The binder covers a patch of alpha-ribazole phosphatase, an enzyme from Bacteroidota, where helices and neighbouring loops present a mixture of aromatic, aliphatic and polar side chains. The binder is a nanobody, numbered sequentially along its chain rather than by an antibody scheme. All structures and binding changes come from a model's assessment of each variant's interface, not from measurement.

Target sequence: MEIYLVRHTETVCEKGICYGQADVQIKPNYLSIFESIKNQIPKGAIVYSSSLKRCTILANYISSENYKTDSRLMEMNFGDWELKKWNDISLETMNPWMQDFVNVSVPNGESFIQLHKRVVSFLNDLKQSNSSNPVVIITHAGVIRSVLCQIYNLPLQDAFQYKVDFGEVKKIKL

Starting nanobody: QVQLVESGGGLVQPGRSLRLSCAASGYKFKQPFLAWYRQAPGKQRELVASINAFEDGFYADSVKGRFTISRDNGKNTVYLQMNSLKPEDTAVYYCNVTNGSYWGQGTQVTVSS

Modelled complex:
């Protein structure tokens, strides 16, 4: 199965703002970027999207409103840290998570292993659909890293070796 | 075997600056976070600054606005630029790579008139 992983385009959030499942908007003047992304997507692809607005706006553009949302494709839930500047979160509060972001949950949020489990659940359902068409998944950096760890059999601790740029299209086989 | 080597410490007057370096050998940095800790005589080791894979820096309140952490993954090196040094900054400074619990030998910083 041929899969195209797409990260949403740049958001209105200033550099250094923490956001995951907070429903932030993308920067204006996105149409030329959306067109560039659309040109990298095979025709006839089945489009899945995170339910967050920064992803669905791109999904709607690419698919002419013919896409499916799935909440398992949402970014990590950063809980109490959502929309704070990273630098305003005390090091004492953040340190346990920094030492083990895979297993330690953000306060009132997720750990990376919890994100990974819901992403793998989605990938398993996608495998069982046995689609002959290419699949496009419009999602977030954390989810893309989770998928790549699963596909390439890498430990979740090593997920940040995968650079994932805004608007990037990455082709993989499932 | 991974080795971390801190350098750049010394004796300086209050208000002056130092730049610490920590070079890794034995592997390339893969971790999302690299950190500087310090330990003053008779005190517990405390986290001073951390930097993630995207080069966002995080700082203890006592050093915000004065210290800047940075990383150069090509050189396997993390830096701490320390400006406006105070006597309270006197400590041994250690770098740390969180996913392996590797520590360097430390570098002494002494701020005294």
């Amino acid at each position: 199965m041929e899969i195209y992983l797409v990260r949403h385009t740049e958001t209105v959030c200033e550099k250094g703002i923490c956001y995951g499942q907070a429903d932030v908007q993308i920067k204006p003047n996105y149409l030329s970027i959306f067109e560039s992304i659309k040109n990298q997507i095979p025709k006839g692809a089945i489009v899945y999207s995170s339910s967050l607005k920064r992803c669905t706006i791109l999904a709607n553009y690419i698919s002419s409103e013919n896409y499916k949302t799935d909440s398992r494709l949402m970014e990590m839930n950063f809980g109490d840290w959502e929309l704070k500047k990273w630098n305003d979160i005390s090091l004492e509060t953040m340190n346990p998570w920094m030492q083990d972001f895979v297993n330690v949950s953000v306060p009132n949020g997720e750990s990376f292993i919890q994100l990974h489990k819901r992403v793998v659940s989605f990938l398993n359902d996608l495998k069982q659909s046995n689609s002959s068409n290419p699949v496009v998944i419009i999602t977030h950096a954390g989810v893309i890293r989770s998928v790549l760890c699963q596909i390439y059999n890498l430990p979740l601790q090593d997920a940040f070796q995968y650079k994932v740029d805004f608007g990037e299209v990455k082709k993989i086989k499932l | 075997q991974v080795q971390l080597v801190e350098s750049g410490g010394g004796l300086v007057q209050p208000g002056r600056s130092l730049r610490l370096s920590c070079a890794a050998s034995g592997y390339k940095f893969k971790q999302p976070f690299l950190a500087w800790y310090r330990q003053a005589p008779g005190k517990q080791r405390e986290l001073v600054a951390s930097i993630n894979a995207f080069e966002d820096g995080f700082y203890a309140d006592s050093v915000k606005g004065r210290f800047t952490i940075s990383r150069d993954n090509g050189k396997n090196t993390v830096y701490l630029q320390m400006n406006s040094l105070k006597p309270e900054d006197t400590a041994v400074y250690y770098c740390n790579v969180t996913n392996g619990s590797y520590w360097g030998q430390g570098t002494q910083v002494t701020v005294s008139s």

## Step 1: Positions 32, 53, 54 and 57

The first step mutates P to I at position 32 in CDR1 and, in CDR2, A to W at 53, F to V at 54 and G to L at 57. Predicted affinity falls. Neither the start nor this variant can be placed reliably on the target, so contacts offer no explanation. The start remains the parent, the best design so far, on which each step builds.

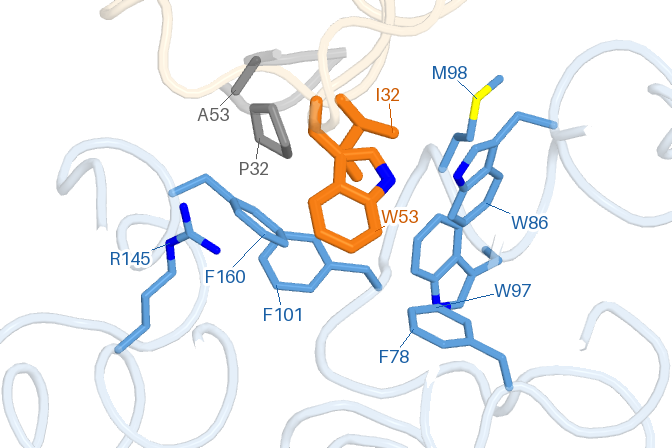
P to I at 32 and A to W at 53, with old side chains gray, new ones orange and target residues, including W97, F101 and F160, blue. Each close-up shows one of several predicted models, with close polar atoms joined by dashes; the text goes by what most predictions agree on, which may be fewer bonds.

## Step 2: Position 50

Mutating S to I at position 50 in CDR2 is predicted to be harmless. A branched hydrocarbon replaces a small hydroxyl side chain, but the binding geometry stays unresolved, and the parent is retained.

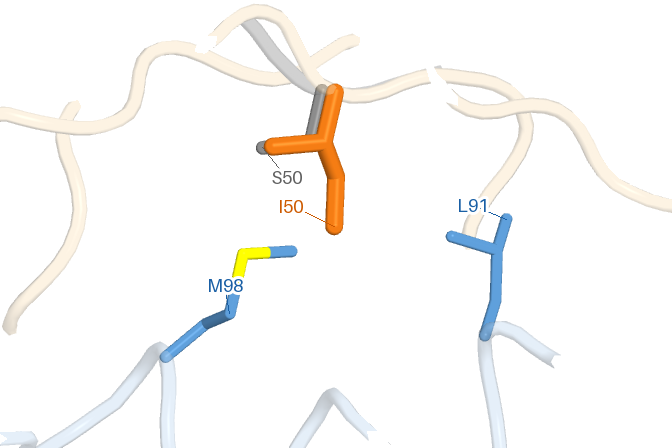
S to I at 50, with target L91 and M98.

## Step 3: Positions 53, 54 and 98

With A to I at position 53, F to Y at 54 and T to P at 98 in CDR3, the modelled interface improves. A definite binding mode emerges: I53 rests against target F160, Y54 hydrogen-bonds to target R145, and P98 meets target Q99. Isoleucine offers an aromatic ring more nonpolar surface than alanine does, tyrosine adds a hydroxyl, and proline may stiffen CDR3. Their contributions cannot be separated, and all three pass into the new parent.

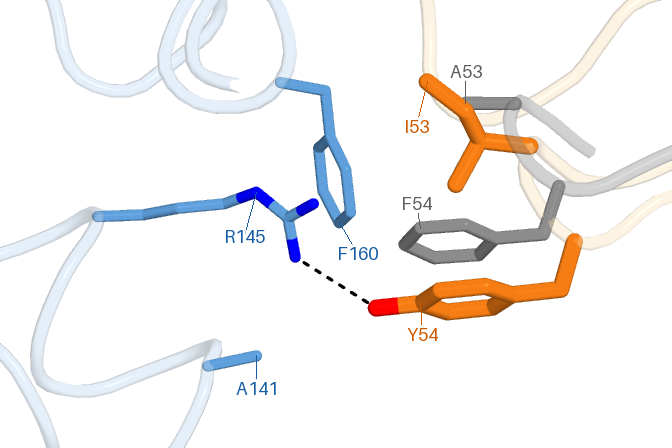
F to Y at 54 and A to I at 53, with target A141, R145 and F160.

## Step 4: Positions 30, 32, 33 and 56

This step combines K to H at position 30, P to Y at 32, F to N at 33 and D to F at 56. Predicted affinity falls sharply, and the variant, which has no dependable placement, is dropped.

In the parent, K30 only grazes the target, while P32 lies against target F101 and F160, F33 against target W97 and M98, and D56 against target W86. Putting a small amide in place of F33's ring plausibly costs hydrophobic packing, though any of the four mutations could contribute.

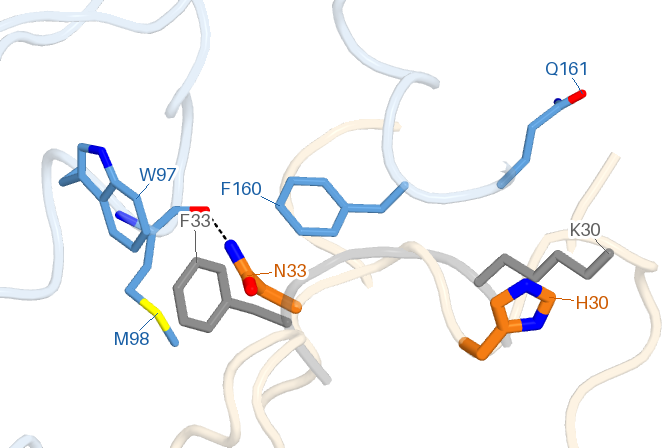
F to N at 33 and K to H at 30, with target W97, M98, F160 and Q161.

## Step 5: Position 57

On its own, G to L at position 57 is predicted to be harmful. The glycine lightly brushes target N87, whereas with leucine the nanobody's position becomes uncertain. CDR2 may need glycine's small size or backbone freedom here, and G57 stays.

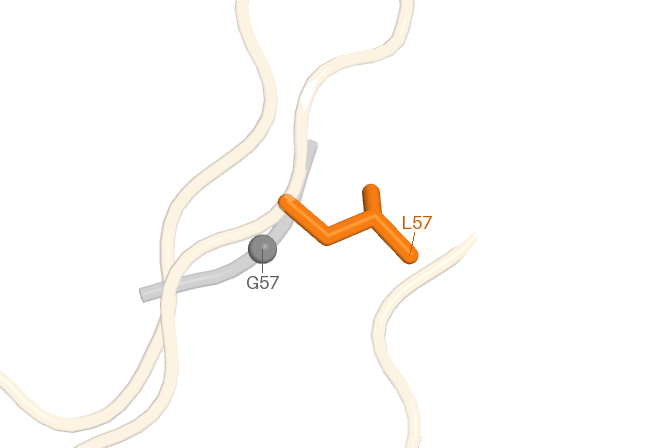
G to L at 57, with no target residue near enough to draw.

## Step 6: Position 99

Changing N to I at position 99 in CDR3 gives a better predicted binder. The asparagine touches target F101 and hydrogen-bonds to the backbone of target Q157. Isoleucine gives up that bond and packs against both residues, suggesting that nonpolar surface beside the aromatic ring is worth more than the polar link. I99 joins the parent.

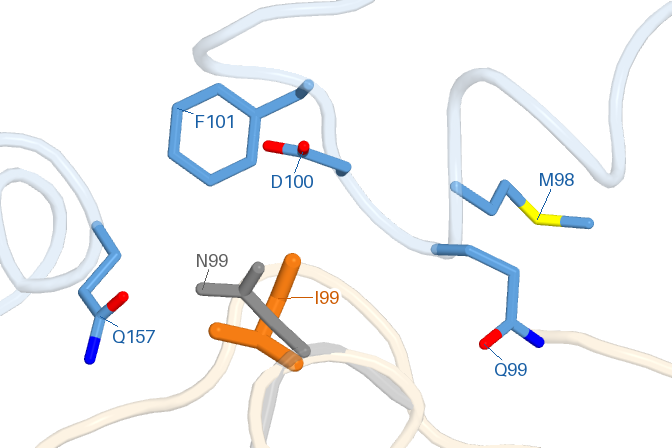
N to I at 99, with target residues including D100, F101 and Q157.

## Step 7: Positions 32, 55, 56 and 100

The mutations are P to Y at position 32, E to G at 55, D to Y at 56 and G to Y at 100. Predicted affinity rises, and all four are carried forward.

Y32 trades proline's contacts with target F101 and F160 for packing and a hydrogen bond with target D158. Y100, where glycine had no lasting contact, also bonds to that aspartate and lies against it and target Q157. Tyrosine hydroxyls are good donors for a carboxylate. Y56 preserves D56's contact with target W86 and its hydrogen bond to the backbone of target G16, and adds packing on that glycine. G55 loses only a glancing contact with target K15.

Elsewhere, Q31 gains target F160 and Q161, and F33 gains target F101. F29 leaves target Q161, and the hydrogen bonds from Y54 to target R145 and from K64 to the backbone of target N87 disappear. No single mutation can be credited.

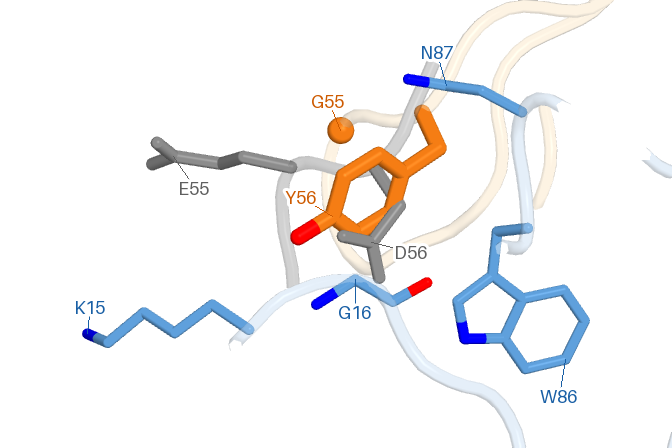
D to Y at 56 and E to G at 55, with target K15, G16, W86 and N87.

## Step 8: Position 56

After Y to K at position 56, the modelled interface deteriorates severely, and no reliable binding mode remains. Lysine lacks the flat ring that lies against target G16 and W86, and its charge may be unwelcome near target K15. The parent keeps Y56.

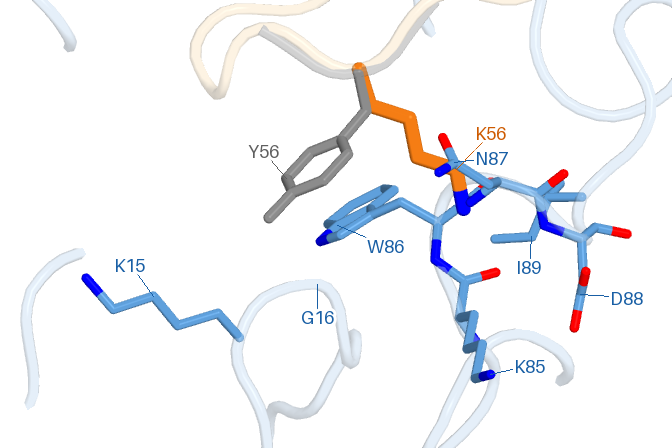
Y to K at 56, overlaid on the parent's pose, with target residues including K15, G16 and W86.

## Step 9: Position 54

Mutating Y to L at position 54 leaves predicted affinity about level. The tyrosine by now leans on target W86, which leucine hardly reaches, so this contact appears to contribute little. The parent is unchanged.

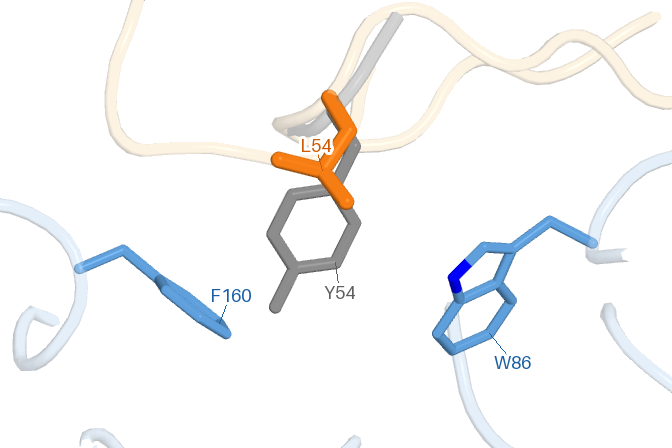
Y to L at 54, with target W86 and F160.

## Step 10: Positions 32, 33 and 50

Together, Y to N at position 32, F to V at 33 and S to V at 50 make a poorer predicted binder. N32 loses the bond to target D158, and Y100 stops packing on that residue. V33 keeps target M98 but loses target W97, F101 and F160, while V50 touches target M98 as serine does. New contacts from Q31, N52 and I53 to target R145, M98 and W97, respectively, apparently fail to make up for the two missing rings. The set is discarded.

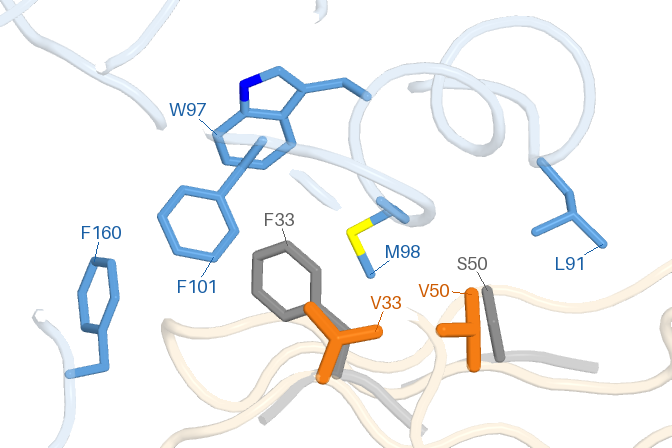
F to V at 33 and S to V at 50, with target L91, W97, M98, F101 and F160.

## Step 11: Position 56

The mutation Y to W at position 56 is predicted to be harmful. The larger ring spreads over target K15, G16, W86 and N87, but the backbone hydrogen bond to target G16 is gone, as is Y100's contact with target Q157. Broader coverage seems a poor substitute for tyrosine's fit and hydrogen bond, and Y56 stays.

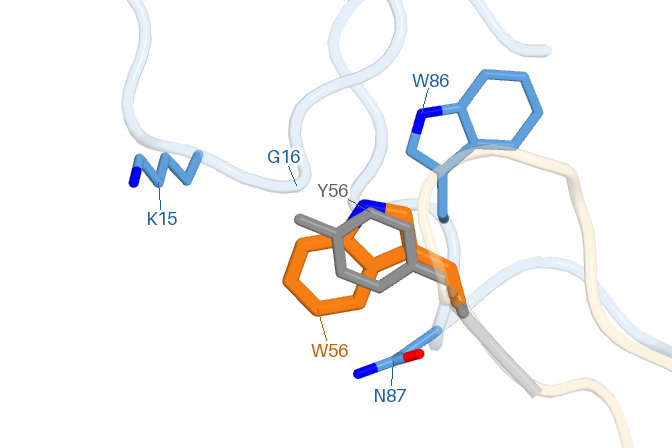
Y to W at 56, with target K15, G16, W86 and N87.

## Step 12: Positions 33, 53, 99 and 100

With F to V at position 33, I to W at 53, I to S at 99 and Y to N at 100, the modelled interface deteriorates. V33 again holds only target M98, although W53 extends beyond target F160 to reach target W97 and F101. S99 gives up target D100, F101 and Q157 and merely skims target Q99. N100 loses target Q157 and D158, and S50 parts from target M98. The tryptophan probably cannot offset so much lost packing, and none of these mutations is kept.

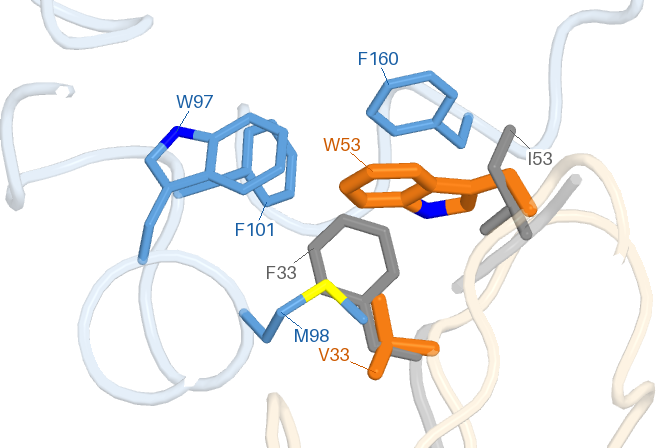
F to V at 33 and I to W at 53, with target W97, M98, F101 and F160.

## Step 13: Positions 54, 56, 58 and 98

This step brings Y to L at positions 54 and 56, F to I at 58 and P to R at 98. The result is a much poorer predicted binder that cannot be placed with confidence, so the parent stands.

The parent's F58 spans target W86, I89, L91, M94 and M98, a hydrophobic surface that isoleucine may be too small to cover. Y56's ring and hydroxyl also go, along with the proline beside target Q99. Since L54 alone is predicted to be harmless, suspicion falls on the other three.

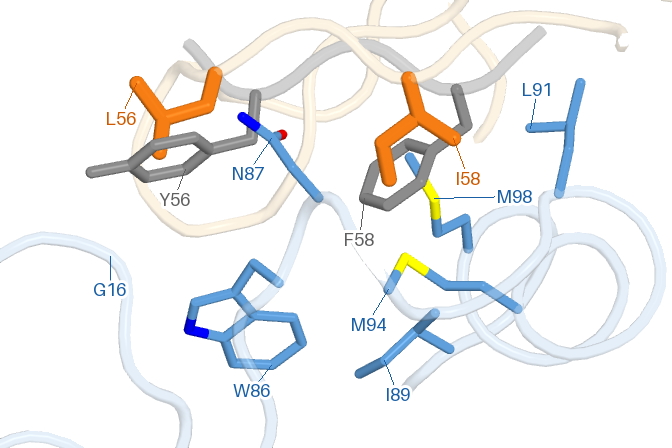
F to I at 58 and Y to L at 56, with target residues including G16, W86, I89 and M94.

## Step 14: Position 98

Mutating P to E at position 98 makes predicted affinity fall. Both residues sit against target Q99, so the contacts do not explain the difference. Proline's restraint of the loop may matter, and P98 is retained.

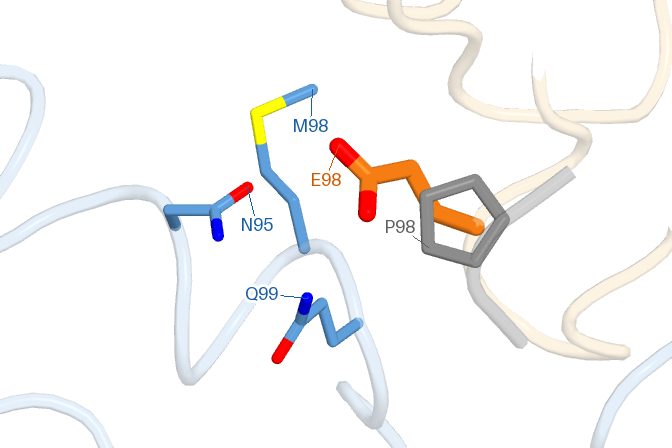
P to E at 98, with target N95, M98 and Q99.

## Step 15: Position 33

Alone, F to D at position 33 is predicted to be very harmful. Aspartate still touches target M98 but loses target W97, F101 and F160. The likely cost is both lost ring packing and a charge placed in hydrophobic surroundings, consistent with the earlier steps that remove this ring. F33 stays.

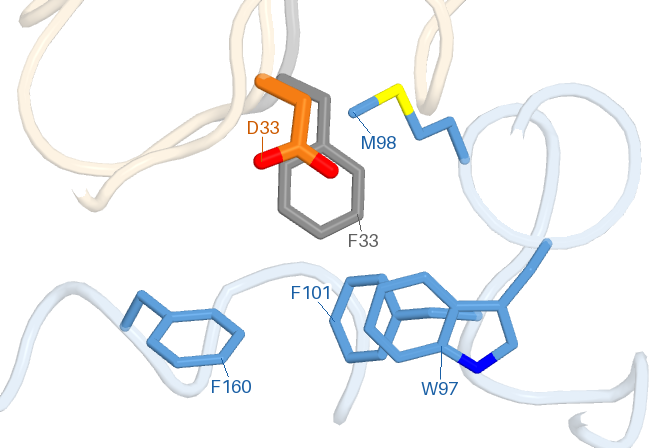
F to D at 33, with target W97, M98, F101 and F160.

## Step 16: Position 31

With Q to A at position 31 in CDR1, the modelled interface improves. Alanine maintains glutamine's contacts with target F160 and Q161, and neighbouring Y32 gains a hydrogen bond to target Q161. A methyl group seems sufficient for packing and may leave the tyrosine room to settle. A31 enters the parent.

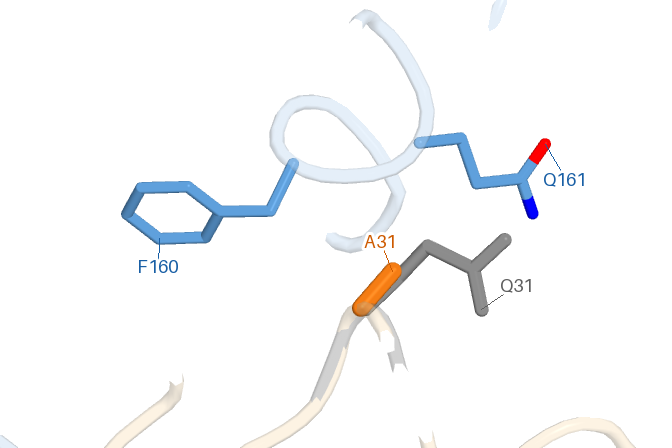
Q to A at 31, with target F160 and Q161.

## Step 17: Position 101

Changing S to N at position 101 in CDR3 is predicted to be harmless. Neither side chain engages the target consistently, which probably explains the indifference, and the parent keeps serine.

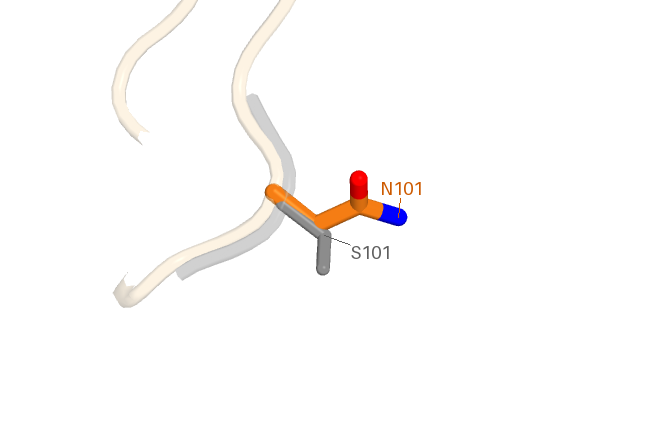
S to N at 101, with no target residue close enough to show.

## The resulting design

The best design is the parent from step 16, a far better predicted binder than the start, with a confidently modelled interface. It carries A31, Y32, I53, Y54, G55, Y56, P98, I99 and Y100.

Final nanobody: QVQLVESGGGLVQPGRSLRLSCAASGYKFKAYFLAWYRQAPGKQRELVASINIYGYGFYADSVKGRFTISRDNGKNTVYLQMNSLKPEDTAVYYCNVPIYSYWGQGTQVTVSS

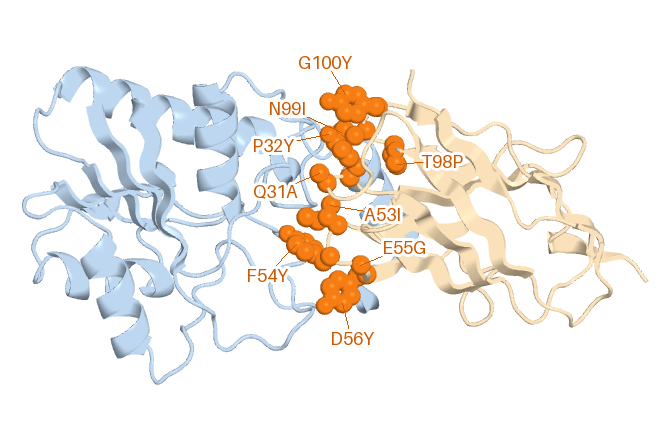
The final complex, with the target pale blue, the binder pale orange and side chains that differ from the start as orange spheres.

## What this target wants from a binder

The predictions favor aromatic rings over the target's hydrophobic centre. F33, against target W97, M98, F101 and F160, has the clearest support. F58 covers the adjoining surface around target W86 and M94, though it is never mutated alone. Aliphatic I53 and I99 lie against target F160 and F101, while framework L47 meets target L91 and N95, and framework Y37 hydrogen-bonds to target Q99.

At the polar edges, the predictions favor tyrosines that both pack and hydrogen-bond: Y56 at the backbone of target G16, and Y32 and Y100 at target D158. They also prefer a small alanine at binder position 31, glycine at 57 and proline at 98, while tolerating leucine at 54 and asparagine at 101. They argue against smaller or charged residues at 33, lysine or tryptophan at 56, leucine at 57 and glutamate at 98.